Binder mutations against a nuclear transport factor 2 family protein

The surface this binder covers is a stretch of helices and adjoining loops on a nuclear transport factor 2 family protein from Pseudomonadota, possibly one domain of the full protein. It offers aromatic rings, a proline and several alanines, bordered by polar groups.

The target sequence is: MTAADNKRIVADVFDGLSRADGRAFFDAMADDIVWIIEGQCRFSRRYEGKAAVQNELAPALFANFATDYRNTADAIIAEGDRVVVLARGEVKTVRGEDYNNSYCFVLRMRDGKIVELREYMDTALAEARLVMGNAD

The starting design, a 92-residue minibinder, is: SEEDEELMELVEELMEALEEGGVEEKYERLKEFLERMEESEENREVLGIGRRAVHLVEQFRKSDPDSWMAEEYRRFAKAELRKLLEKLERRQ

This is the structural model for those sequences.
């Protein structure tokens, strides 16, 4: 698949995410996806496999949210098998605070699927707004 | 304990309702049970997981039932309820 094909797939994913609809995103994940949250916050970790994303990362993350989580792409840049997305999140937490993080996602594509997602974001904000695992 | 066994039963009933329907009654019963539990160090972890699960069920209930996001909230809630059962089983 070309870089243009990959860009189109990722643009479709973020079109859904901008409306809090993750269907295209989860369908685009390879079963063996590796999701890497960089930095040093409580969510910073390597999640191996689509099952880990669905059963470990997503439930812990979404338990923090009181409103629809929207993620809007500001820019999508594709070259070779990589797509880079500059994006902004919008959501309120269960404590009534904004968690409007800024993201750089570096995606590696194979056969129209996301096989690696490397996430860079404001870890200071994530630490200030999100909890993980057991309650506070 | 009797309290733990009652909580486990409520959790199992809500998990079944998430598959089969009738979520509203089971959700309210679990929510009320957690609200009555003692805020103790012994209960801290169980209450934390339980509150997250109840919140995820609430998000499921508020979602358009035909939406993909409703299906995801159902899955998230079940994942947390499973964790709660595991914790309760371990402290017996």

All structures and binding effects here are computed, and none is measured. Each variant carries one binder mutation and is compared with the current lead, initially the starting design, which meets the target through its third and fourth helices.

The G48L mutation is predicted to leave affinity about the same. In the binder's third helix, G48 only grazes target A135, whereas leucine rests against it. Binder W68 gains contact with target D21, but binder R52 stops packing against target G133. The gains and the loss may offset each other, and the mutation is not kept.

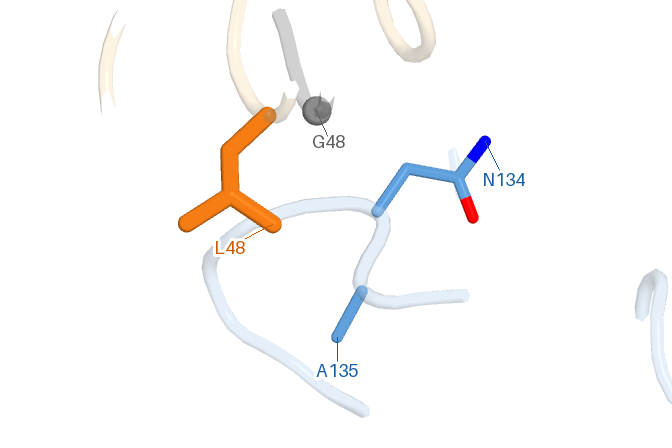
G48L near target N134 and A135, with the old side chain gray, the new one orange and target residues blue. Dashes in these pictures mark polar contacts in a single prediction; the text counts only contacts that most of the models share.

For F76W, the computed verdict is improved binding. Both rings, projecting from the binder's fourth helix, lie against target A58, P59 and F62, and the larger indole probably covers this nonpolar patch more fully. Binder L56 also reaches target P59 and binder W68 reaches target D21, although binder R52 loses its hydrogen bond to the backbone of target G133. This variant becomes the current lead.

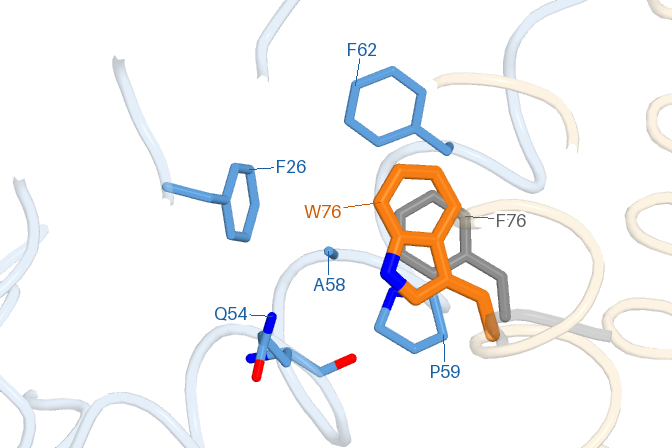
F76W with target F26, Q54, A58, P59 and F62.

Variant Y73E is predicted to lower affinity. The fourth-helix tyrosine packs against target F62, while glutamate finds no lasting partner. A charged carboxylate is likely a poor substitute for a ring beside phenylalanine, and Y73 stays.

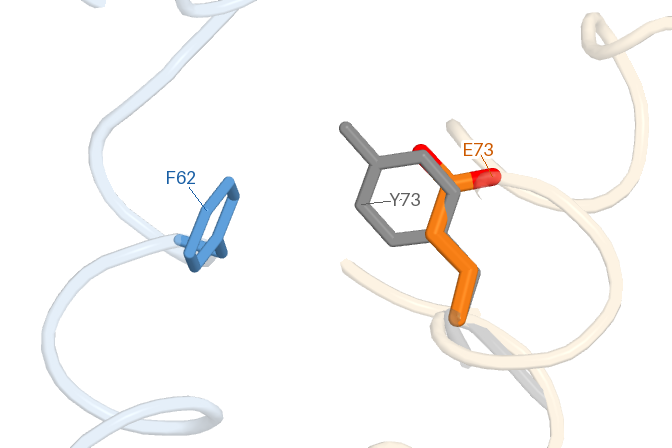
Y73E beside target F62.

L47F gives essentially no change in modelled binding. Leucine and phenylalanine alike only brush target N134 from the third helix, so the ring seems to find little more to cover. The current lead stands.

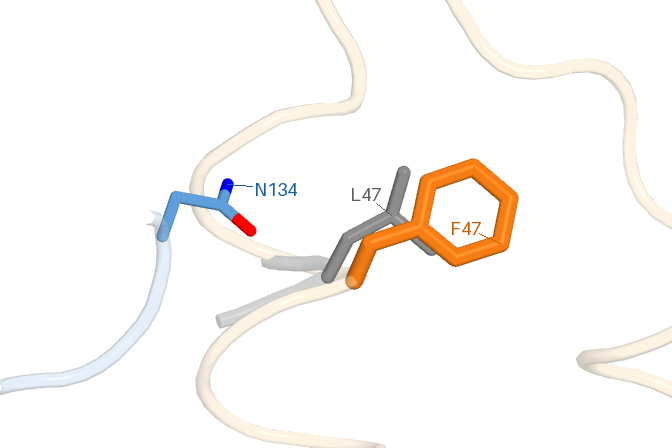
L47F near target N134.

The E71A mutation is expected to compromise affinity. Neither side chain at this fourth-helix position makes steady contact with the target, so the contacts do not explain the loss. A longer-range attraction to nearby target R23 is one possibility. E71 is retained.

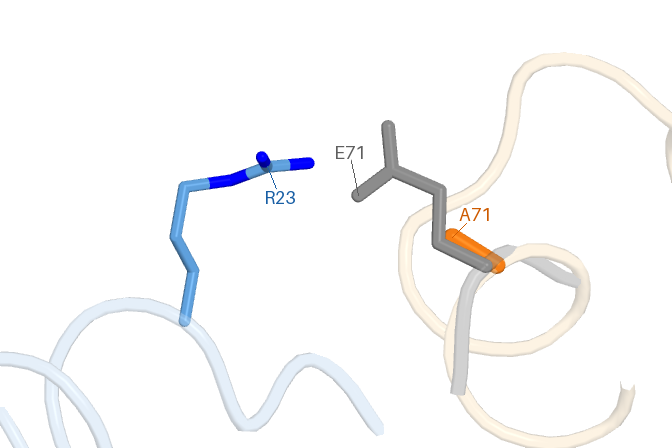
E71A near target R23.

The predicted verdict on E72G is much weaker binding. Binder E72, also in the fourth helix, makes only marginal contact with target Q54, yet with glycine the complex cannot be modelled reliably. Glycine removes the polar side chain and tends to destabilize helices, and either effect could contribute. It is not adopted.

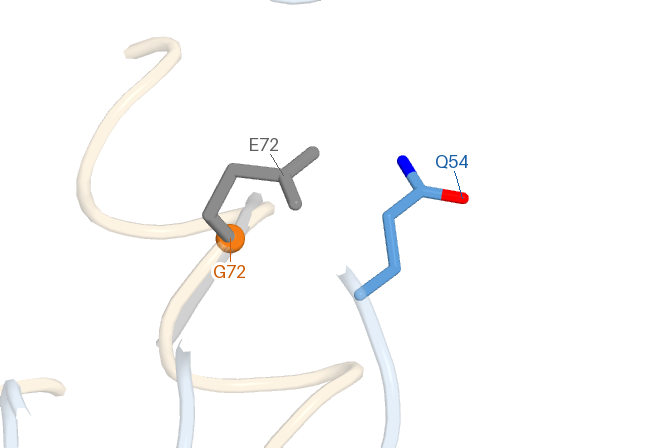
E72G near target Q54, with the variant laid onto the earlier design's pose.

Variant E72L is modelled as sharply affinity-lowering, and its placement on the target is also uncertain. Leucine suits helices well, so helix disruption alone is an unlikely account of both results. Both replacements remove the carboxylate near target Q54, which suggests that it matters more than its light contact implies. E72 stays.

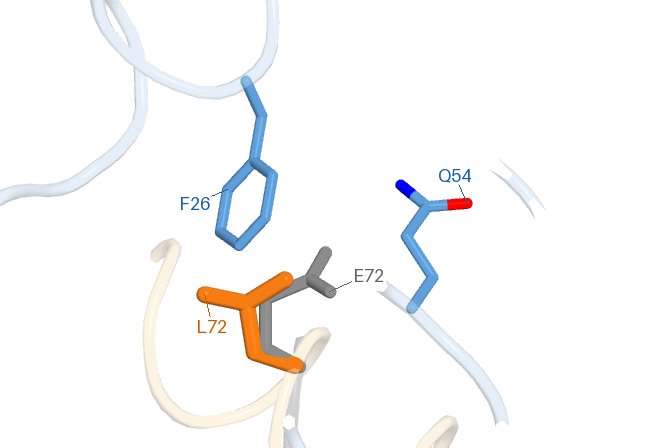
E72L with target F26 and Q54.

L56I yields a far worse binder in the prediction. From the third helix, L56 packs against target P59, F62 and A63. Isoleucine keeps P59 and A63 but loses F62. It has the same size but branches closer to the backbone, so shape appears to decide whether this side chain reaches the target's ring. Leucine remains.

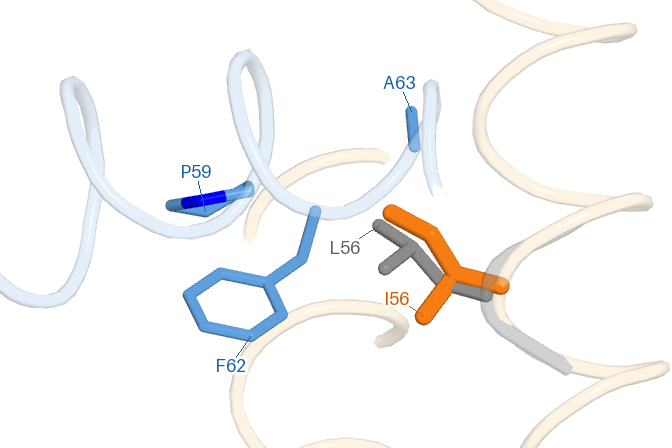
L56I with target P59, F62 and A63.

The W68Y mutation boosts predicted affinity. Near the start of the fourth helix, tyrosine preserves tryptophan's packing on target G22, R23 and F26 while letting go of D21. Binder M69 switches from target F62 to D21, binder Q59 meets target A66, and binder K62 hydrogen-bonds to the A66 backbone. Binder H55 loses its bond to the backbone of target F65. The smaller ring may let the surrounding interface settle more favorably, and this variant becomes the current lead.

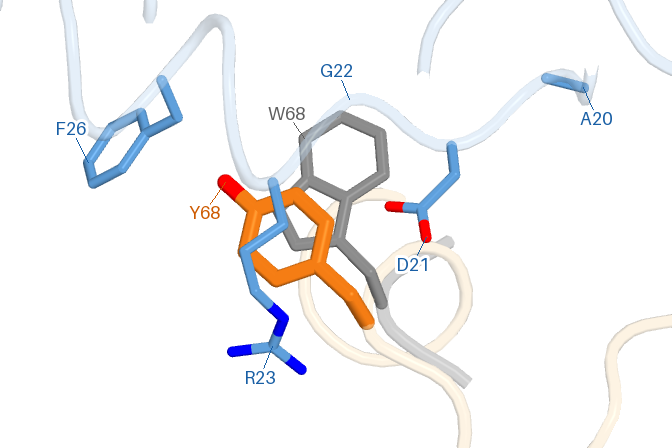
W68Y with target A20, D21, G22, R23 and F26.

For Y73A, the modelled verdict is greatly worsened binding. Alanine, like glutamate before it, loses the contact with target F62. Binder H55 also loses its hydrogen bond to target A63 and its packing on V94, while binder Q59 trades packing on target A66 for bonds to the F62 and F65 backbone. The tyrosine ring may both cover F62 and help position its neighbors, and it stays.

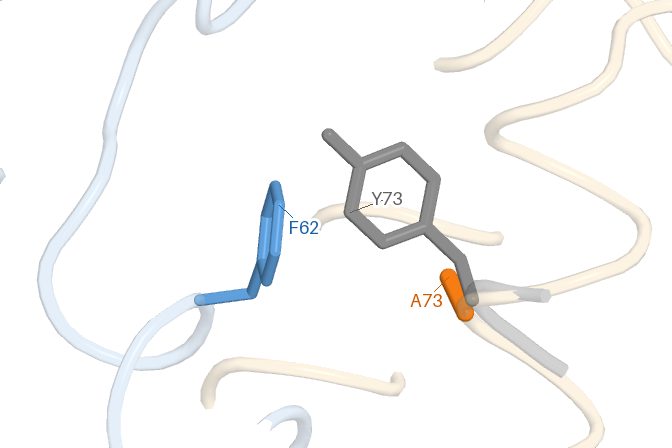
Y73A beside target F62.

Variant Q59F is predicted to be strongly affinity-lowering. The third-helix glutamine rests on target A66, and phenylalanine spreads across F65, A66 and T67. However, binder L56 loses target A63, and the hydrogen bonds of binder R52 and H55 shift from target M132 and A63 to G133 and F65. A rigid nonpolar ring may fit poorly against this loop's exposed backbone, despite touching more of it. Q59 is kept.

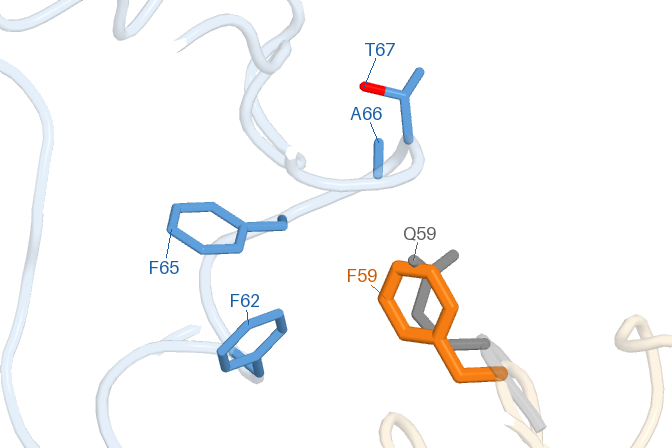
Q59F with target F62, F65, A66 and T67.

H55F makes a much worse binder by computation. In the third helix, H55 packs against target A63 and V94 and hydrogen-bonds to the A63 backbone. With phenylalanine, no dependable bound arrangement emerges. Its ring cannot donate that bond, a plausible cause of the loss, so histidine remains.

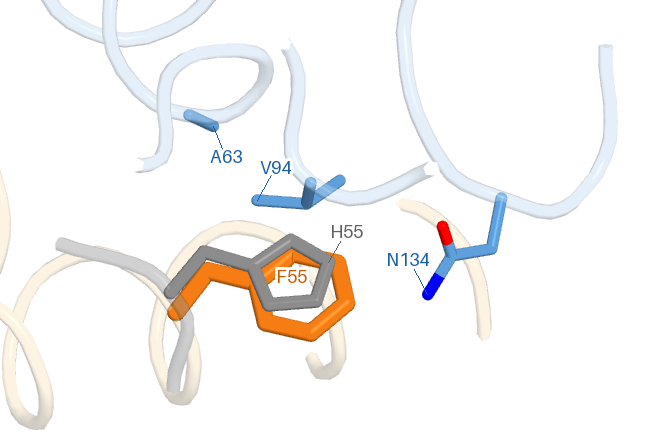
H55F with target A63, V94 and N134.

The E80I mutation largely spares predicted affinity. Either side chain packs on target P59 from the fourth helix, suggesting that this contact does not depend on charge. Binder E45 picks up target N134, binder R52 loses its bond to target M132, binder Q59 leaves target A66, and binder H55 moves its bond from target A63 to F65. With no clear net gain, the current lead holds.

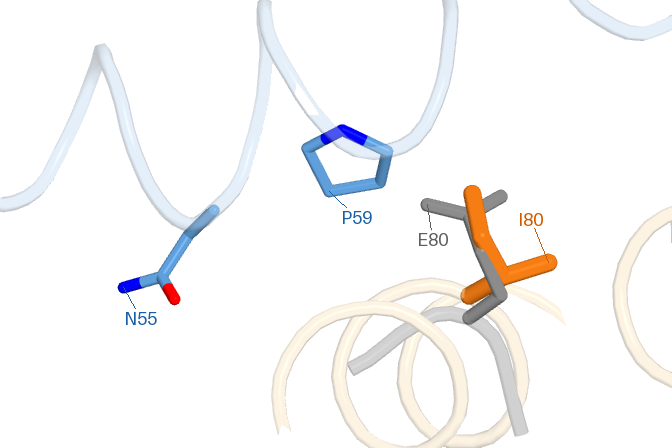
E80I with target N55 and P59.

The computed verdict on K83R is weaker binding. Further along the fourth helix, K83 hydrogen-bonds to the backbone of target N55, whereas arginine makes no stable contact. Binder Q59 and K62 also lose target A66, and binder H55 again switches from target A63 to F65. The charge is unchanged, so lysine's reach and compact tip probably suit the site better. K83 stays.

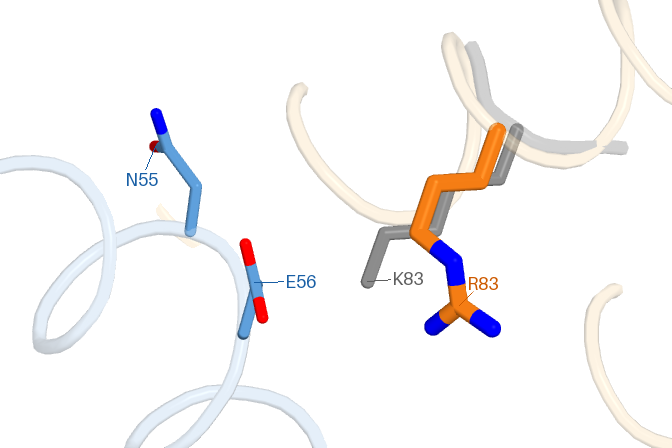
K83R with target N55 and E56.

Variant R51E is predicted to enhance affinity. The third-helix arginine only skims target N134, and glutamate has no persistent target contact, so the contacts leave the gain unexplained. The charge reversal might ease repulsion from neighboring binder arginines. This variant becomes the current lead.

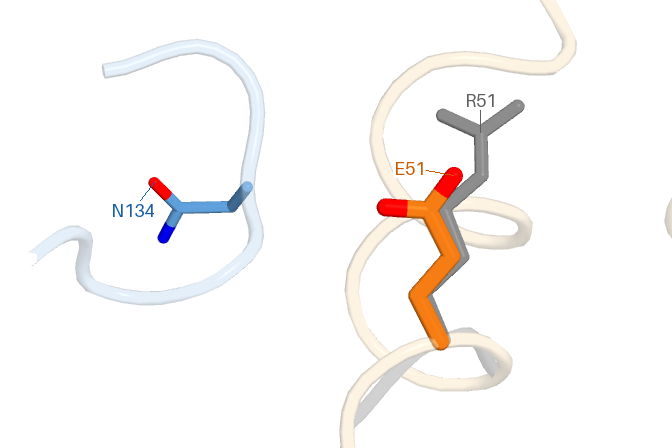
R51E near target N134.

Q59R brings no appreciable change in expected binding. In the current lead, binder Q59 packs on target A66 and hydrogen-bonds to the F65 and T67 backbone. Arginine instead bonds to the A66 backbone, packs on A66 and T67, and forms a salt bridge with target D68. Among other shifts, binder Y73 bonds to target D68, while binder K62 loses its bond to target A66 and binder R52 leaves target A60. Unlike phenylalanine, arginine can apparently exchange one polar network for a comparable one. It is not carried forward.

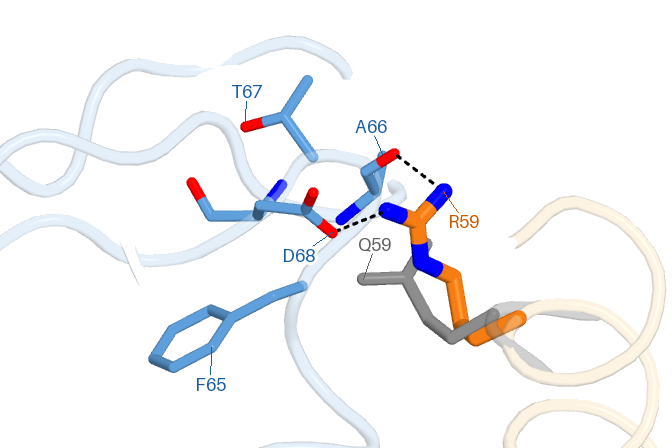
Q59R with target F65, A66, T67 and D68.

The Y68H mutation reduces modelled affinity. Binder Y68 covers target G22, R23 and F26, while histidine touches only D21 and R23. Binder M69 loses target D21 and binder H55 loses target V94, although binder E51 gains a bond to the backbone of target N134. Histidine seems too small or too polar to cover G22 and F26, as both tyrosine and tryptophan do. Y68 is retained.

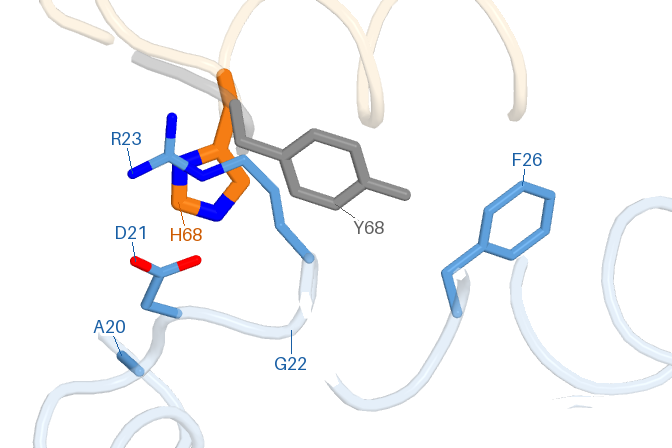
Y68H with target A20, D21, G22, R23 and F26.

The best design overall combines F76W, W68Y and R51E. It is predicted to bind far better than the starting design, and its interface is modelled with confidence.

Its sequence is: SEEDEELMELVEELMEALEEGGVEEKYERLKEFLERMEESEENREVLGIGERAVHLVEQFRKSDPDSYMAEEYRRWAKAELRKLLEKLERRQ

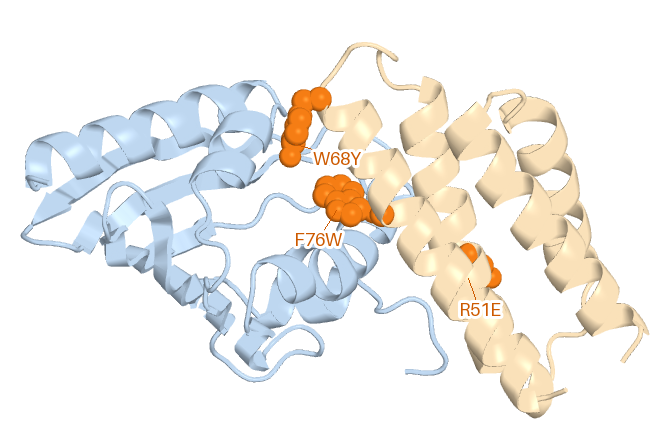
The whole final complex, with the target pale blue, the binder pale orange and side chains that differ from the start as orange spheres.

The predictions favor a binder that covers the target's nonpolar patch from A58 to A63 with well-fitted side chains: tryptophan over phenylalanine at binder position 76, and leucine over isoleucine at 56. Binder Y73 is also favored, although its contact with target F62 is not among the main ones in the final model. Against target G22, R23 and F26, tyrosine at binder position 68 does better than tryptophan or histidine.

Around that patch, the predictions favor polar groups, many of which meet the target's backbone. In the final model, binder H55 bonds to target A63, Q59 to target F65 and T67, and K83 to target N55, while binder E72 bonds to target Q54. Binder R52 and K62 add bonds to target M132 and A66, though neither was mutated. Glutamate is preferred at binder positions 51 and 71, for reasons the contacts do not reveal. Binder positions 47, 48 and 80 tolerate the hydrophobic replacements tried, and 59 tolerates arginine, all without predicted gain. The changes to avoid are phenylalanine at 55 or 59, arginine at 83, and removal of the ring at 73 or the carboxylate at 72.